# Side-chain swaps in a minibinder against a streptococcal amidase

The target is an N-acetylmuramoyl-L-alanine amidase family protein from an unclassified Streptococcus, possibly a single domain of it: MWYFHKADGSLATGWVKDGDTWYYLKDDGSMVTGWVKDGNVWYFLNSNGSMSTGWVKDGDTWYYLDPSGAMKENQWFEVSGKWYYVDSSGKLAVNTRVEGYLVNENGEWVS

The starting design is a 90-residue minibinder: SEEEKEEKALEKVKGLKIEIKGDEEPELELKLEPVPAEELLRIKRALMRRIRKKAEENGYRAMVSIDSHPEIEPNTIYLYVKAKLLPIEQ

The two are predicted to dock like this:
């Protein structure tokens, strides 16, 4: 079980940065893995506790975490010249039309 | 309504400027100061609506991509915005 203590010796909770990597600690100080909702924003912590950014596959569904780690929801977005859409649950739309625009099997806007 | 709360959150952002510049290759021009982390989602939603409305007033549909980037200061987030502007006359 991993715990993080502040310089004053108290137990760290919430978001903690170690080097260039963010971690999320529960109220008891234990490290979160998987999905966590902080405020109205979803985040994903990898199995080693590090905050994920970019594409995340959970089951058969893709999600996208922006550079702050925030899950995108109910929006179009651009990655490396390609445009994608995620619904209100953050799920990537594939092989369908969104607002009249067609996305292919990889979620990429094509027409 | 939730939309009213979202618009109120955006109204508190100082220095907001949204313009569509260019004739043949229009580009979104946006000036936005960092936002409170707790209002991130509300501000993103309201900002997308305002950008889309501004684009429509200029003859375009907008696909809007908003990334939040971590900051040194706690509870303060920078937003970076991209838009794809598509002529409505399709």
């Amino acid at each position: 079980m991993w715990y993080f203590h502040k310089a004053d010796g108290s137990l760290a909770t919430g978001w903690v940065k170690d080097g260039d990597t963010w971690y999320y600690l529960k109220d008891d100080g234990s490290m979160v893995t998987g999905w966590v909702k902080d405020g109205n924003v979803w985040y994903f912590l990898n199995s080693n506790g590090s905050m994920s950014t970019g594409w995340v596959k959970d089951g058969d569904t893709w999600y996208y975490l922006d550079p702050s780690g925030a899950m995108k929801e109910n929006q179009w977005f651009e990655v490396s010249g390609k445009w994608y859409y995620v619904d209100s649950s953050g799920k990537l739309a594939v092989n369908t039309r969104v607002e009249g625009y067609l996305v292919n099997e990889n979620g990429e806007w094509v027409s | 309504s939730e939309e009213e709360k979202e618009e109120k959150a955006l109204e508190k952002v100082k220095g907001l400027k949204i313009e569509i510049k260019g004739d043949e290759e229009p580009e979104l021009e946006l000036k936005l100061e960092p936002v409170p982390a707790e209002e991130l989602l509300r501000i993103k939603r309201a900002l997308m609506r305002r950008i889309r409305k501004k684009a429509e007033e200029n003859g375009y549909r907008a696909m809007v991509s908003i990334d939040s980037h971590p900051e040194i200061e706690p509870n303060t987030i920078y937003l970076y915005v991209k838009a794809k502007l598509l002529p409505i006359e399709q």

The site consists of target strands and loops. Binder strand 2 runs from target D66, P67 and S68 to an aromatic patch formed by target W76, W83, Y101 and W109, which strand 3 also reaches. Binder helix 2 meets target N40, E73, Q75 and E99.

All structures and binding effects described here, however plausible, are predictions rather than measurements. Each step alters the running best, initially the starting design. Swapped residues always belong to the binder, and their contact partners to the target.

Step 1. M63D and P70E replace a methionine lying against the aromatic patch and a proline touching target S68. The predicted effect is strongly negative. No reliable complex emerges, probably because a carboxylate is costly to bury among aromatic rings, though P70E may contribute.

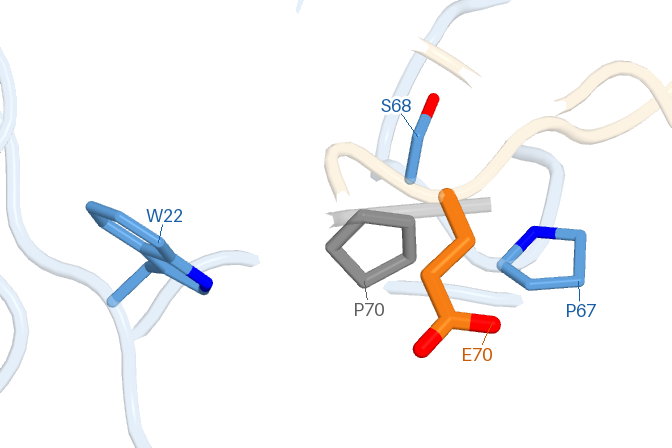
P70E overlaid on the earlier pose near target W22, P67 and S68, with the old side chain gray, the new orange and target residues blue. Only one of the repeated predictions is pictured each time, with dashes for its possible hydrogen bonds; the text counts only contacts that most of the models share.

Step 2. H69F changes a contact with target P67, and L86K a leucine resting on Y101 and W109. The variant is predicted to bind more weakly. F69 still meets P67, but K86 keeps only W109, suggesting that lysine covers the rings less well than leucine.

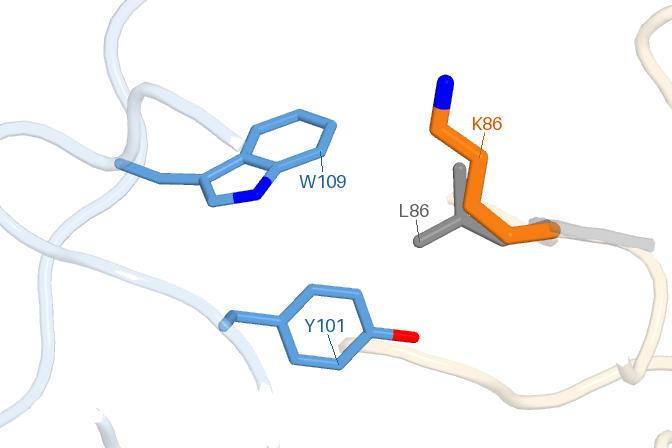
L86K beside target Y101 and W109.

Step 3. S68I replaces a serine hydrogen-bonded to target D66 and S68, while H69T replaces the histidine against P67. The pair is inferior by the score. I68 retains backbone bonds and touches A70, but lacks the bonding hydroxyl, and T69 only grazes target S68. New hydrogen bonds elsewhere apparently fail to offset these losses and those at target K72 and E78.

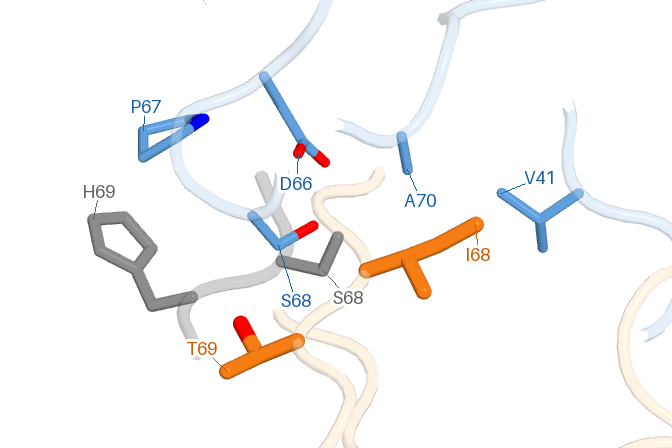
S68I and H69T near target D66, P67, S68 and A70.

Step 4. S65Y and L86F enlarge two residues: the serine touches target F77 and W83 and bonds to the E78 backbone, and the leucine meets Y101 and W109. Predicted binding is greatly diminished. The binder cannot be placed with confidence, perhaps because tyrosine overfills the serine's space.

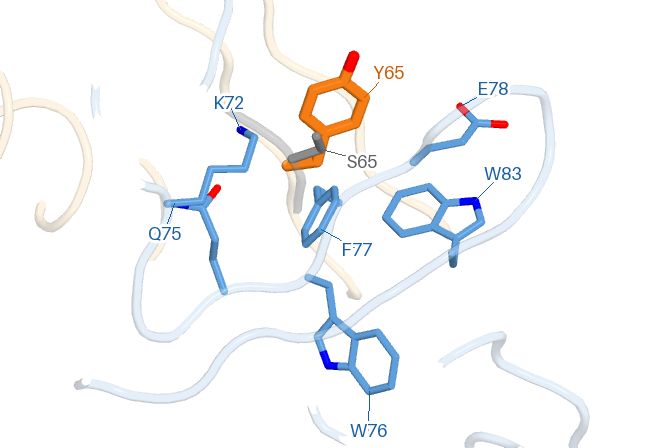
S65Y among target W76, F77, E78 and W83.

Step 5. On helix 2, L41V and M48W alter contacts with target N40 and Q75, respectively. They are predicted to destabilize the complex. The valine touches target V41 instead, while the tryptophan finds no lasting partner, so losing the Q75 contact is a likely cost.

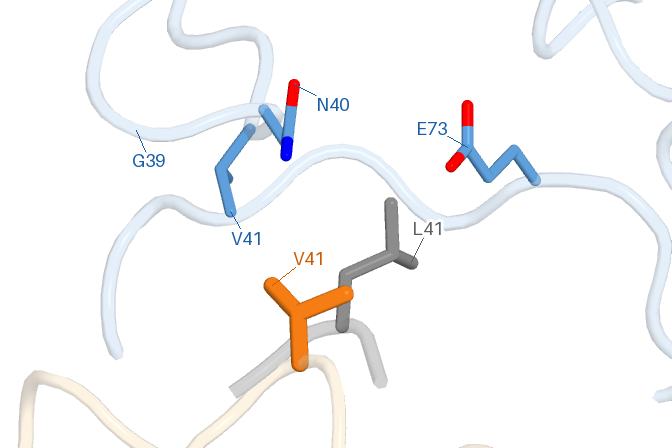
L41V near target N40, V41 and E73.

Step 6. A37P changes a helix residue without a steady partner, and P70Y the proline against target S68. This design is superior by the score and becomes the running best. P37 makes no stable contact, but binder Y70 and I72 now both lie against target W22. That added nonpolar contact plausibly explains the gain, although neither swap is tested alone.

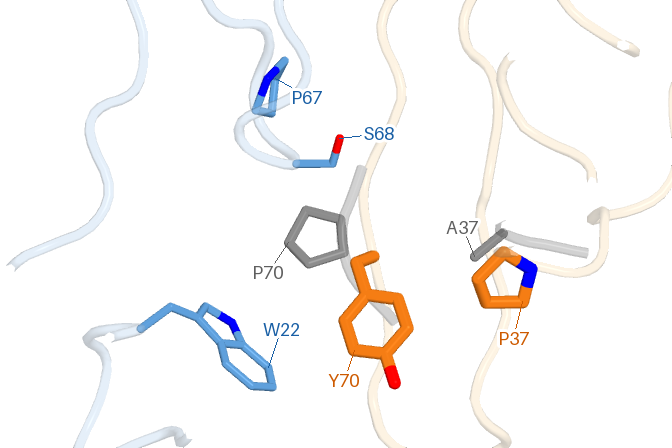
P70Y and A37P, with target W22, P67 and S68.

Step 7. K44L replaces a lysine that brushes target D66 and Q75, and V64G a valine that skims Q75, W76, F77 and W83. Much weaker binding is predicted, with no dependable arrangement of the chains. Such light contacts hardly explain this, though glycine may loosen strand 2.

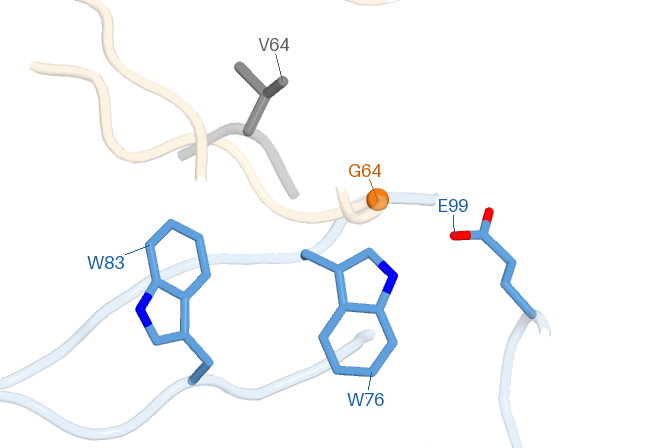
V64G overlaid on the earlier pose near target W76, W83 and E99.

Step 8. R45A replaces an arginine salt-bridged to target E73, and M63Q the methionine on the aromatic patch. The result is far inferior by the score. Its position on the target is uncertain; the missing charge pair, a polar amide among the rings, or both could be responsible.

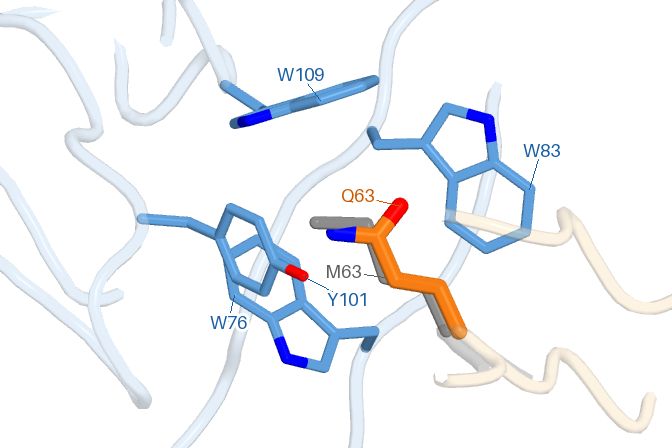
M63Q overlaid on the earlier pose near target W76, W83, Y101 and W109.

Step 9. L41F changes the leucine touching target N40, and I66F an isoleucine whose backbone bonds to K72. Together they are predicted to destabilize the complex severely. F66 adds a backbone bond to Q75, but F41 has no steady partner, and binder R45, M48 and S65 lose interactions with target E73, Q75 and E78. The bulky rings may displace the helix.

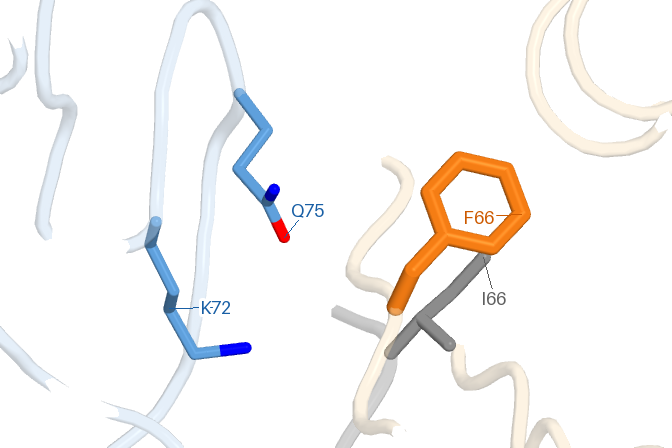
I66F beside target K72 and Q75.

Step 10. R61Q replaces an arginine that touches target Y101 and bonds to the E99 backbone; S65F replaces the serine beside F77, E78 and W83. The predicted effect is sharply negative. As in step 4, a ring at position 65 accompanies the loss of a well-defined complex, which suggests crowding.

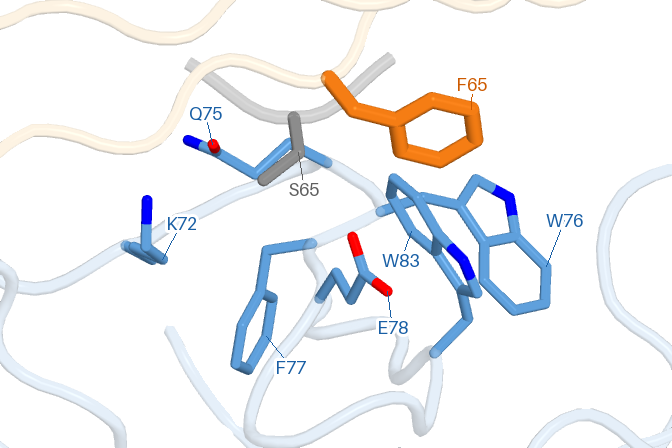
S65F among target W76, F77, E78 and W83.

Step 11. E27I alters a strand 1 residue with no regular target contact, and H69D the histidine against P67. The swaps are predicted to boost binding, and both are carried forward. I27 remains unengaged and D69 keeps P67, while binder P37 and E38 gain contacts with target V41 and G39, and binder L41 leaves N40. A small repositioning may help, but the swapped residues' own contacts offer no explanation.

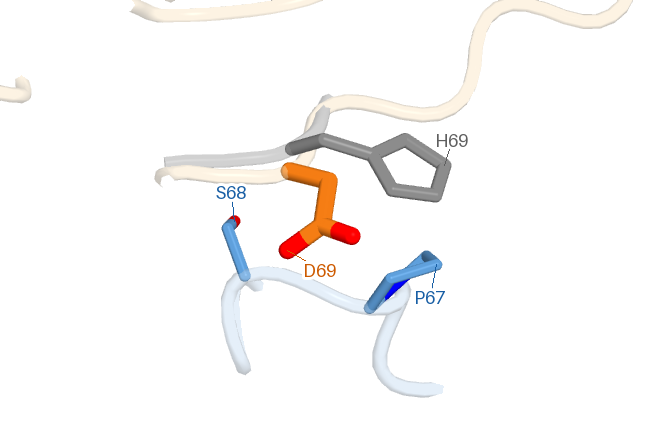
H69D beside target P67 and S68.

Step 12. K44Y replaces a lysine now salt-bridged to target D66, and V64T a valine lightly touching W76 and W83. This variant is predicted to bind far more weakly. It has no convincing docked position, possibly because tyrosine cannot supply the charge that complements D66. As in step 7, the effects of positions 44 and 64 cannot be separated.

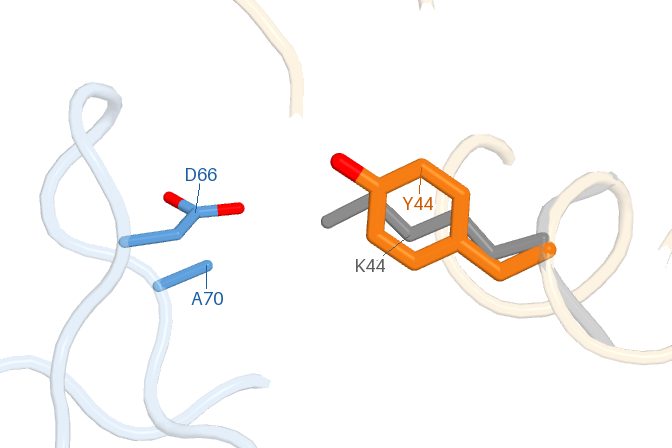
K44Y overlaid on the earlier pose near target D66 and A70.

Step 13. E38R reverses a charge beside target G39 and N40, and D69N neutralizes one against P67. Predicted binding is essentially unchanged, and the running best stays. Both residues keep their contacts, including the backbone bond to G39, so charge seems unimportant at either position.

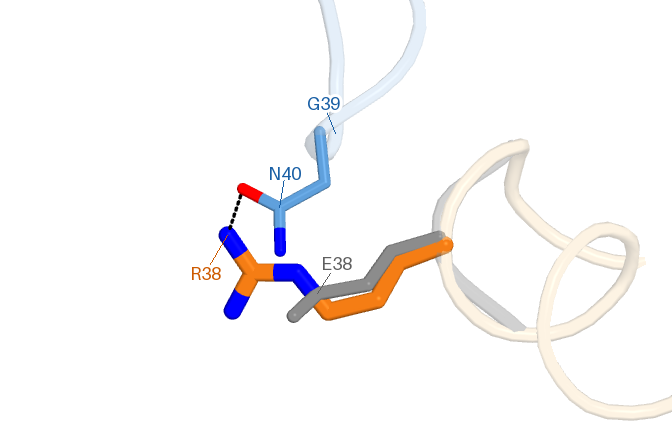
E38R beside target G39 and N40.

Step 14. L41K and M48R put positive charges where nonpolar residues touch target V41 and Q75. Tighter binding is predicted, making this the running best. Both contacts persist, while K41 adds a salt bridge to E73 and a hydrogen bond to the N40 backbone, and R48 bonds to Q75. Long side chains with polar tips appear to suit this surface, outweighing a lost salt bridge between binder R61 and target E99.

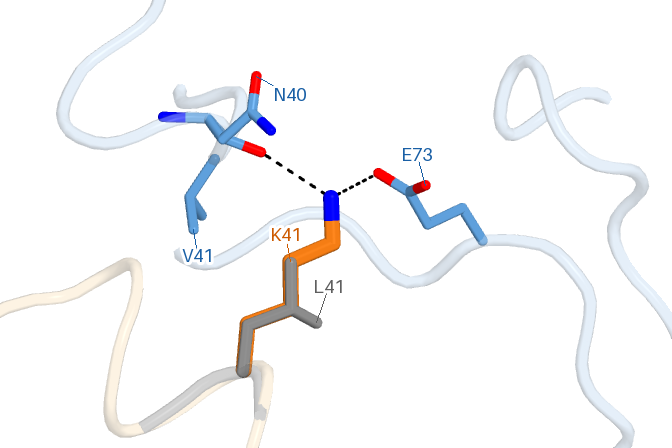
L41K near target N40, V41 and E73.

Step 15. S65A trims the serine bonded to target E78, and Y70W enlarges the tyrosine against W22. By the score, the variant is inferior. A65 keeps F77 and W83 but loses E78, and W70 makes no lasting contact. Either loss could account for the decline.

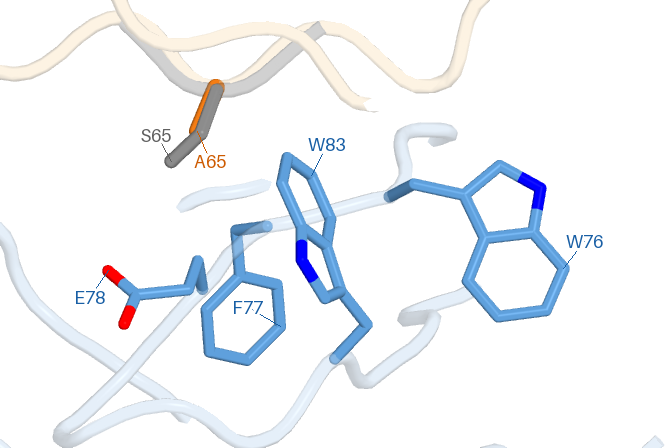
S65A among target W76, F77, E78 and W83.

Step 16. M63F and L86M exchange the hydrophobic residues covering the target's aromatic patch. The predicted effect is neutral, and neither is kept. F63 reaches the same rings and M86 retains Y101 and W109, suggesting that nonpolar coverage matters more here than exact shape.

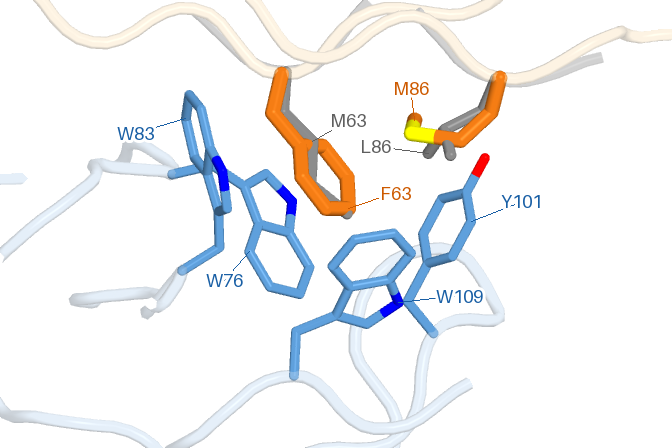
M63F and L86M against target W76, W83, Y101 and W109.

Step 17. E38Q changes the glutamate against target G39, and R61E the arginine against Y101. The variant scores about level with the running best, which is retained. Q38 preserves the backbone bond to G39, which needs no particular side chain. E61 hydrogen-bonds to Y101, perhaps compensating for the arginine's packing.

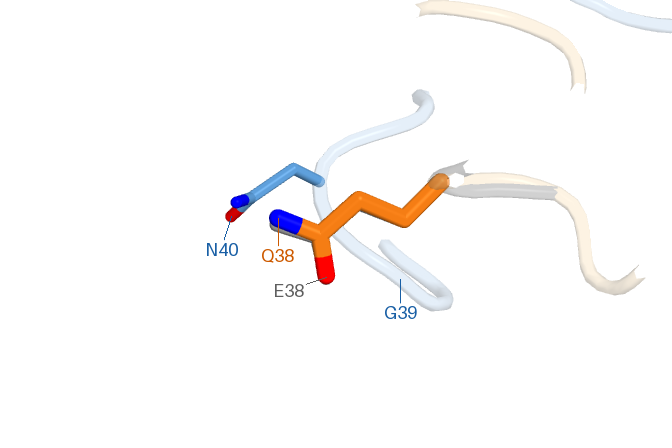
E38Q beside target G39 and N40.

Step 18. R48L replaces the arginine bonded to target Q75, and M63D the methionine on the aromatic patch. The pair is predicted to diminish binding drastically. No trustworthy placement remains. Leucine cannot make the arginine's hydrogen bond, and the echo of steps 1 and 8 suggests that the patch disfavors polar groups at position 63.

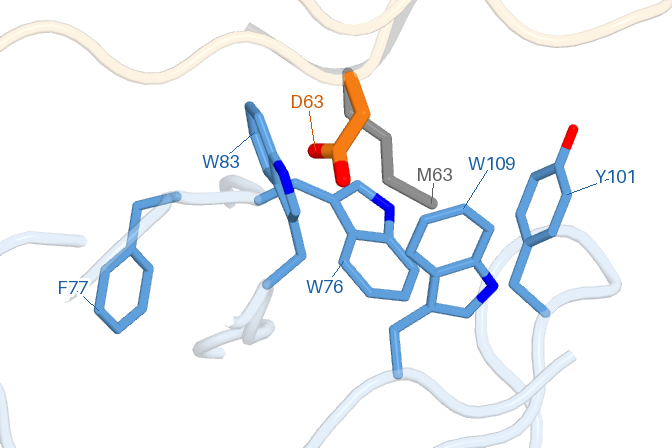
M63D overlaid on the earlier pose near target W76, W83, Y101 and W109.

The overall best is the design from step 14, carrying E27I, A37P, L41K, M48R, H69D and P70Y. It is far superior to the start by the score, and its interface is predicted with confidence.

Its sequence is: SEEEKEEKALEKVKGLKIEIKGDEEPILELKLEPVPPEELKRIKRALRRRIRKKAEENGYRAMVSIDSDYEIEPNTIYLYVKAKLLPIEQ

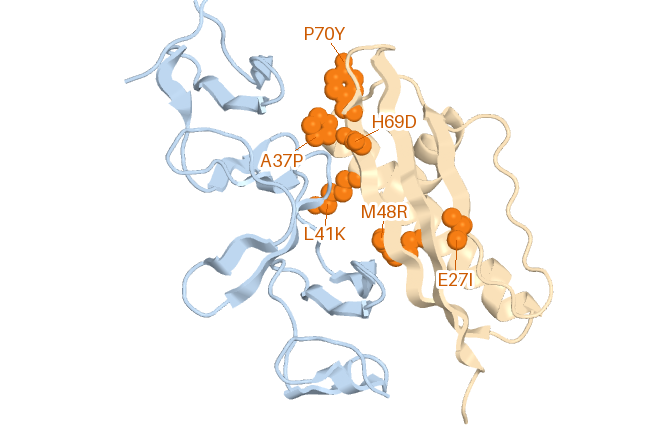
The final complex, with the target pale blue, the binder pale orange and side chains that differ from the start as orange spheres.

Because the swaps come in pairs, the target's preferences at single positions are inferences. The predictions favor hydrophobic cover for its aromatic patch: methionine or phenylalanine at binder position 63, and leucine or methionine at 86. Along strand 2 they favor small, hydrogen-bonding serines at 65 and 68, aspartate or asparagine at 69, and tyrosine at 70, which joins binder I72 against target W22.

On helix 2 they favor long, positive side chains: binder K41 and R45 for target E73, K44 for D66, R48 for Q75, and R52 for E99. Binder positions 38 and 61 appear to accept either charge. The predictions argue against polar residues at 63, lysine at 86, rings at 41, 44, 48, 65 or 66, tryptophan at 70, and glycine or threonine in place of binder V64.